# Shaping a nanobody against a Paenisporosarcina PH domain-containing protein

The target is a PH domain-containing protein from Paenisporosarcina: MDNNQIPSAVNKDFLTKELGLIQHLNTTIFKKRDFFVLSPSVQNKSNGFDLREVSLNKYNRVAHNGYLLIRYKERFLIAKLANFRKKMMREELKATSTSKTSHWKFIVKETPTLHVVCQTDSDETYPLQEPSSNQLIKFFQ

The starting nanobody, numbered sequentially rather than by an antibody scheme: QVQLQESGGGLVQPGGSLRLSCAASGTDDFILFMGWYRQAPGKERELVASITFNGRITYAESVEGRFTISRDNVKNTLYLQMNSLKPEDTAMYYCRDEITDSWGQGTQVTVSS

Modelled complex:
Amino acid sequence: MDNNQIPSAVNKDFLTKELGLIQHLNTTIFKKRDFFVLSPSVQNKSNGFDLREVSLNKYNRVAHNGYLLIRYKERFLIAKLANFRKKMMREELKATSTSKTSHWKFIVKETPTLHVVCQTDSDETYPLQEPSSNQLIKFFQ
Amino acid sequence: QVQLQESGGGLVQPGGSLRLSCAASGTDDFILFMGWYRQAPGKERELVASITFNGRITYAESVEGRFTISRDNVKNTLYLQMNSLKPEDTAMYYCRDEITDSWGQGTQVTVSS
């Protein structure tokens, strides 16, 4: 269950088959009723992931119950999307690369506790919670 | 890092009511899963009720219909309304963050004539 065995496909099956979320097109957005779940996969050695502005433009915090659900290796890390966006996805924190897509870059860190670090400003961090699979099933019922 | 403080316990007659509160601090965000547990003398600690940030609730069968769990997500406070109390509800009641396995120090509920 490493990068060579397509672990993102296995964790995606959990989201759709066990949590009952429906993938929006071929994106990292998953939905069920008013749930809006942005679920990047982190399988690389640098523990990095990107979130795209176009994905966040689909999120409506009035109509949606939104979560960031990171598929971190074989683990699930969660944060409330509205709060994460407010702190970690400000315009000034966007990546300044030559990328044609507007996005933010992050790294998952485990010490001293599980959190995300913004790559463009290492002082910007956000704590993560690690529910079990059974807790996620209950949460998304 | 989450700190939990229970309050609202006390002595009450059978058939009476109490409302427990649990104030959570030490977090800037939400607490995904919270619960009330209880432990009577000589017994194991048992789940009374749990509630998710989204309001999904589970009750132990022994308290369903008599107890109501709720939470105030703005104040980060967990509540347990206990009605129709029975002597077998006598226990130390604990608040728990189900994800981090953080516990409060407990509040005593005693149901006695």

Every structure and outcome here is a computed prediction, and none rests on a binding measurement.

## 1. Positions 33 and 56

What happens when the binder takes F to W at position 33 in CDR1 and R to Y at position 56 in CDR2? It is a better predicted binder and becomes the current lead. Like the phenylalanine, W33 rests against the target's Q135 and K138. Y56 gives up a hydrogen bond to the target's Q141 backbone but lies along K138 and Q141, and puts no positive charge near the target's R33. Either replacement could be responsible.

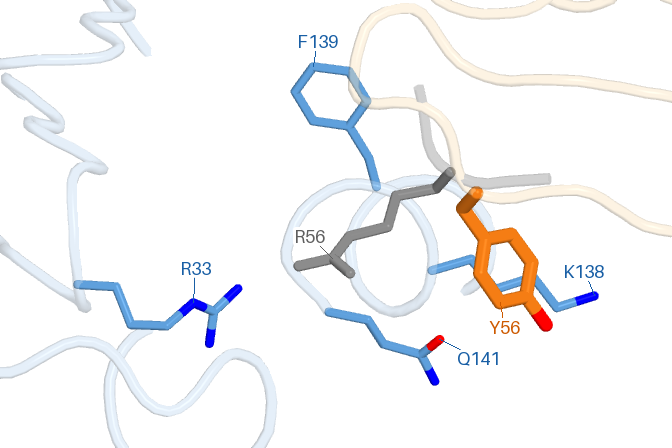
R to Y at position 56, with the old side chain gray, the new one orange, and target residues R33, K138, F139 and Q141 blue. Only one of the repeated predictions is pictured each time, with dashes for its possible hydrogen bonds; a bond that most other predictions lack is treated as absent in the text.

## 2. Positions 29 and 56

How do D to W at position 29 and Y to E at position 56 fare? The candidate is a far poorer predicted binder, with no reliable placement on the target. In the current lead, CDR1's D29 hydrogen-bonds to the target's N83, Y126 and K80 backbone. Bulky tryptophan probably cannot reproduce those bonds, while glutamate lacks the flat face of Y56.

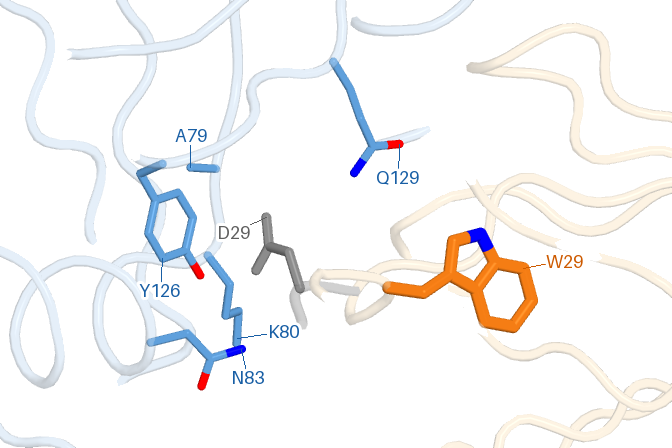
D to W at position 29, overlaid on the earlier pose near target K80, N83 and Y126.

## 3. Positions 32 and 56

What about L to N at position 32 with Y to T at position 56? This gives a much poorer predicted binder that cannot be placed with confidence. CDR1's L32 sits against the target's nonpolar I78, P131 and F139, a setting likely to suit an amide badly. Threonine also shortens the reach of position 56.

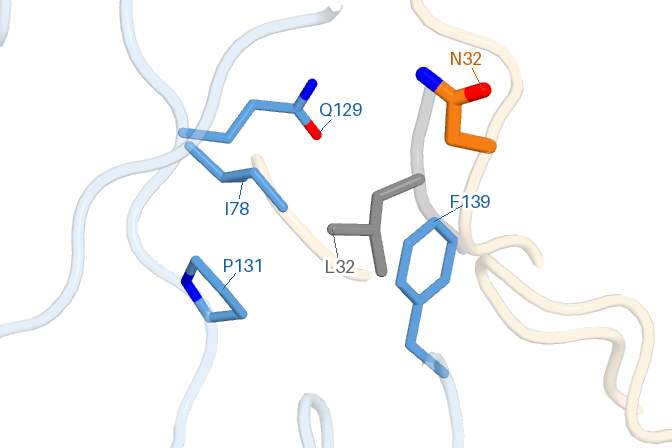
L to N at position 32, overlaid on the earlier pose near target I78, P131 and F139.

## 4. Positions 30 and 99

Can the binder take F to M at position 30 and I to L at position 99? The result is a far poorer predicted binder of uncertain pose. CDR1's F30 touches the target's Y67, I78, A79, K80 and F139, while CDR3's I99 meets P131. Both replacements stay hydrophobic, so shape may matter as well as greasiness.

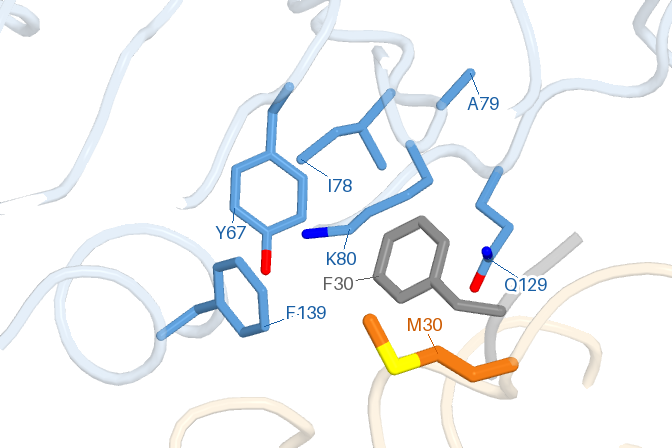
F to M at position 30, overlaid on the earlier pose near target Y67, I78, K80 and F139.

## 5. Positions 30 and 99

What follows from F to D at position 30 and I to N at position 99? Again, a much poorer predicted binder. D30 hydrogen-bonds to the target's N83, and N99 to Q135 and the E130 backbone, but position 30 loses Y67, I78, A79 and F139. The new polar bonds apparently cannot repay the lost nonpolar contact.

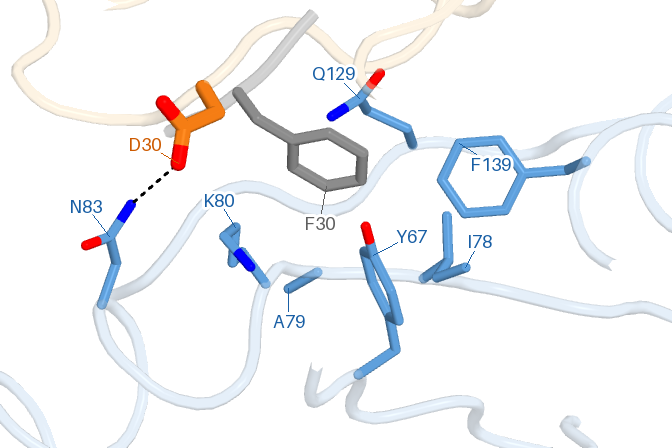
F to D at position 30, with target Y67, I78, K80, N83 and F139.

## 6. Positions 32 and 56

Does L to S at position 32 work with Y to I at position 56? The pair makes a far poorer predicted binder, with no dependable pose. Serine is probably too small and polar to cover the target's I78 and F139, and branched isoleucine may not lie along K138 and Q141 as tyrosine does.

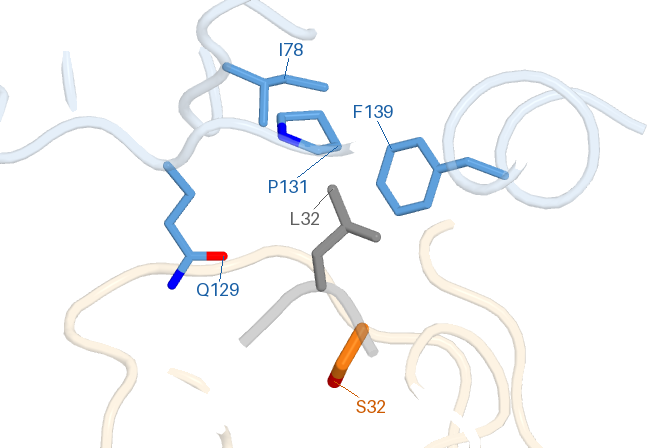
L to S at position 32, with target I78, Q129, P131 and F139.

## 7. Positions 30 and 98

Where do F to S at position 30 and E to D at position 98 take us? To a much poorer predicted binder whose position is unresolved. CDR3's E98 only grazes the target's Q135, so losing the broadly engaged F30 ring is the likelier cause, though neither replacement is tested alone.

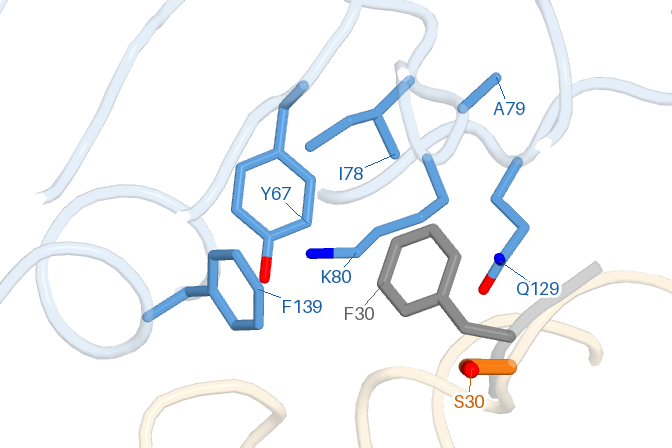
F to S at position 30, overlaid on the earlier pose near target Y67, I78, K80 and F139.

## 8. Positions 53, 54 and 99

What if we combine F to D at position 53, N to W at position 54 and I to F at position 99? This candidate is a better predicted binder, and all three replacements pass into the current lead.

In CDR2, F53 leaned on the target's K80 and F139; D53 instead forms a salt bridge with K80 and a hydrogen bond to Y67. W54 gives up asparagine's hydrogen bonds to the target's N65 and Y67, but covers F35, N65 and F139 and keeps the bond to the F139 backbone. F99 reaches beyond P131 to I78, Q129, Q135 and F139. Charge pairing and broader aromatic coverage plausibly both help.

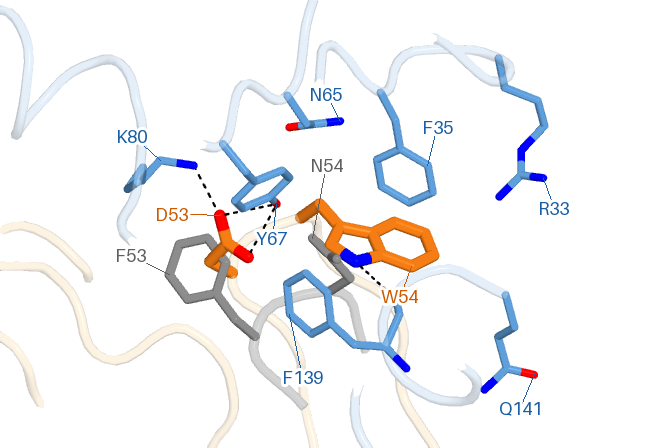
N to W at position 54 and F to D at position 53, with target F35, N65, Y67, K80 and F139.

## 9. Positions 32, 98 and 99

How does the binder respond to L to I at position 32, E to L at position 98 and F to L at position 99? It becomes a far poorer predicted binder. I32 trades the target's K80 for A79, and L98 keeps its backbone hydrogen bond to Q135. The clearest loss is at L99, which no longer reaches I78, Q135 or F139.

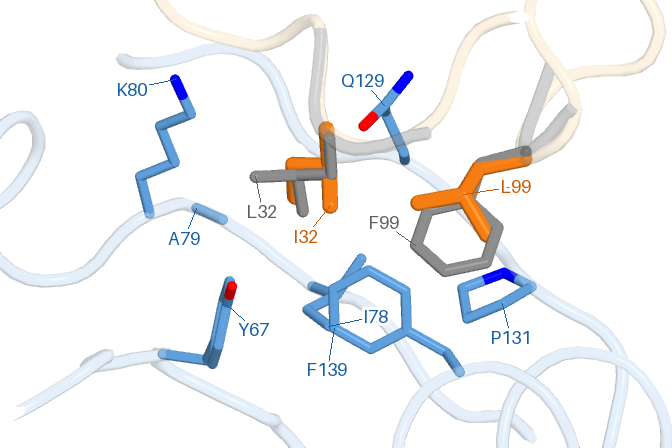
L to I at position 32 and F to L at position 99, with target Y67, I78, K80, P131 and F139.

## 10. Positions 33 and 99

And W to F at position 33 with F to V at position 99? A much poorer predicted binder emerges. F33 retains the target's K138 and F139 but loses Q135, and V99 touches only Q129 and P131. The smaller side chains seem to leave this patch underfilled.

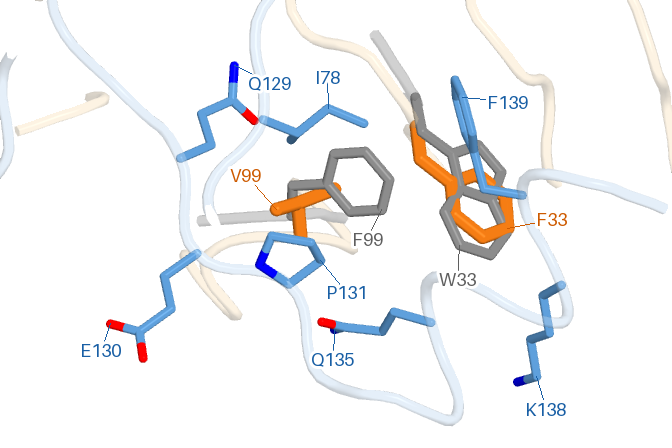
F to V at position 99 and W to F at position 33, with target I78, P131, Q135, K138 and F139.

## 11. Positions 32, 99 and 100

What comes of L to P at position 32, F to V at position 99 and T to S at position 100? The candidate is a far poorer predicted binder and finds no convincing pose. Proline may distort CDR1 where L32 meets the target's Y67, I78, K80 and F139. Valine removes the F99 ring, and serine trims a CDR3 residue touching the target's Q129.

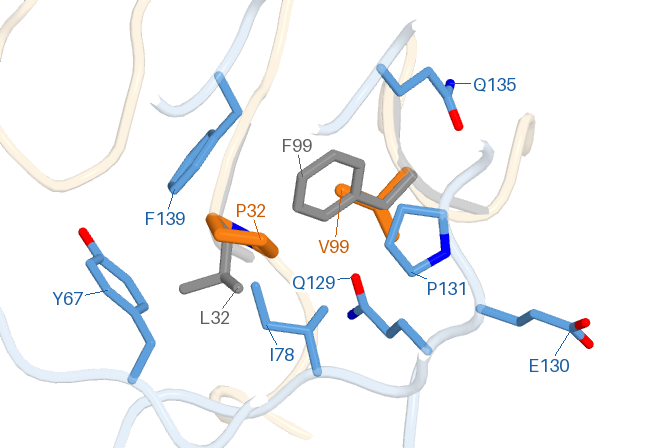
F to V at position 99 and L to P at position 32, overlaid on the earlier pose near target Y67, I78, P131 and F139.

## 12. Positions 29 and 33

How do D to I at position 29 and W to N at position 33 compare? They yield a much poorer predicted binder, without a trustworthy placement. By now D29 merely brushes the target's Y126, whereas W33 lies against Q135, K138 and F139. Swapping that broad ring for a small amide is probably the costlier change.

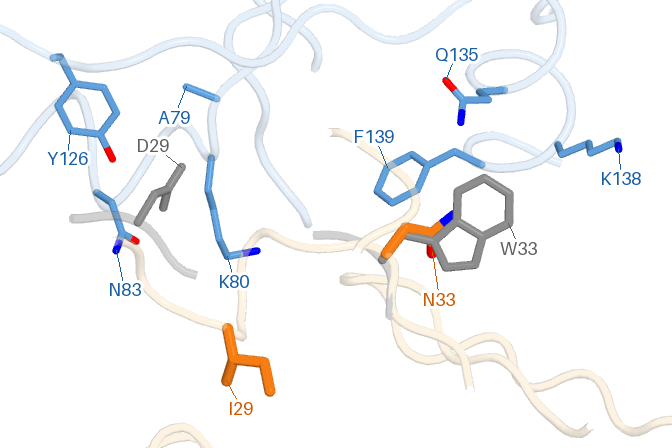
W to N at position 33 and D to I at position 29, overlaid on the earlier pose near target Y126, Q135, K138 and F139.

## 13. Positions 32 and 56

What do L to Y at position 32 and Y to R at position 56 bring? A better predicted binder, which takes over as the current lead. Y32 keeps leucine's contacts with the target's Y67, I78, K80 and F139, adds A79 and Q129, and hydrogen-bonds to the K80 backbone. Tyrosine's polar-tipped ring seems suited to this mixed surface.

Y56 had only rested against the target's Q141; R56 hydrogen-bonds to it and to the K138 backbone. Arginine's return cautions against crediting its removal for the first candidate's gain.

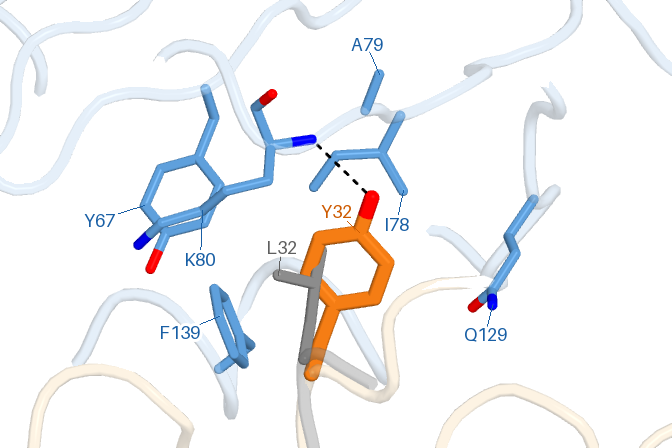
L to Y at position 32, with target Y67, I78, A79, K80, Q129 and F139.

## 14. Positions 30, 32 and 99

What is the effect of F to M at position 30, Y to H at position 32 and F to L at position 99? Together they make a far poorer predicted binder. M30 loses the backbone hydrogen bond to the target's Q129, H32 loses I78, Q129 and the bond to K80, and L99 loses I78 and F139. A new salt bridge from the binder's D28 to the target's K87 apparently cannot compensate.

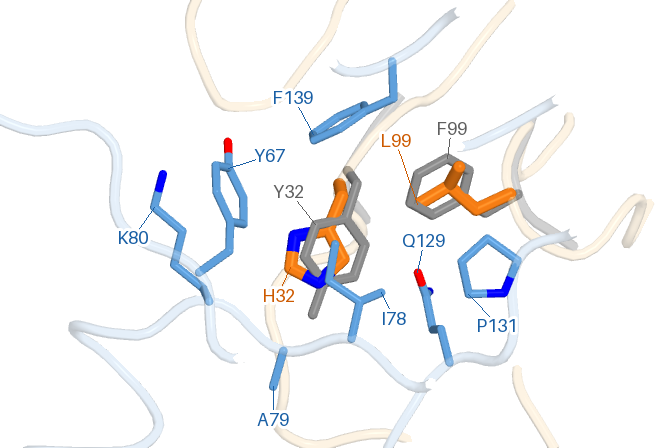
Y to H at position 32 and F to L at position 99, with target I78, K80, Q129, P131 and F139.

## 15. Positions 54 and 99

How does W to L at position 54 pair with F to V at position 99? This is a much poorer predicted binder, and its pose is uncertain. Both replaced rings touch the target's F139, with W54 also covering F35 and N65, and F99 covering I78, P131 and Q135. Smaller aliphatic groups probably cannot span these surfaces.

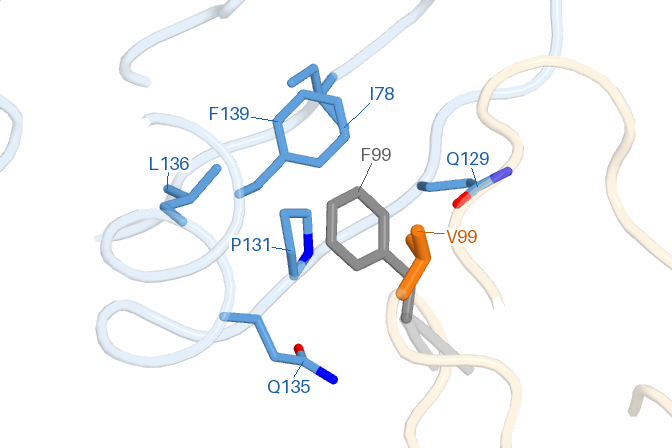
F to V at position 99, with target I78, P131, Q135 and F139.

## What this target favors

Candidate 13 is the best overall, a far better predicted binder than the start, with a confidently modelled interface. It carries Y32, W33, D53, W54 and F99, with position 56 back to arginine.

Its sequence is: QVQLQESGGGLVQPGGSLRLSCAASGTDDFIYWMGWYRQAPGKERELVASITDWGRITYAESVEGRFTISRDNVKNTLYLQMNSLKPEDTAMYYCRDEFTDSWGQGTQVTVSS

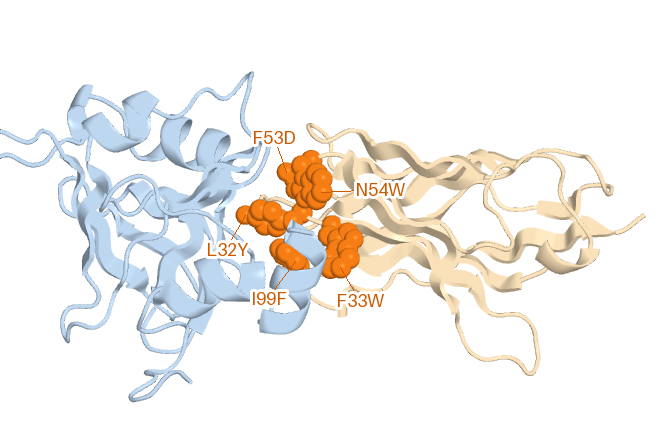
The final complex, with the target pale blue, the binder pale orange, and side chains that differ from the start as orange spheres.

The predictions favor large aromatic side chains around the target's F139 and I78. On the binder, that means tyrosine at 32, reaching Y67 and the K80 backbone; tryptophan at 33, against K138; tryptophan at 54, over F35 and N65; and phenylalanine at 99, beside P131 and Q135. They also favor keeping F30 against the target's K80.

Polar groups are favored where they have specific partners: aspartate at binder position 53 for the target's K80 and Y67, and arginine at 56 for Q141 and the K138 backbone, though tyrosine also serves at 56.

The predictions disfavor shrinking the aromatic residues, even to other hydrophobic ones, and putting small polar groups at 30, 32, 33 or 99 or proline at 32. Since every candidate changes several positions, these preferences are inferred from combinations.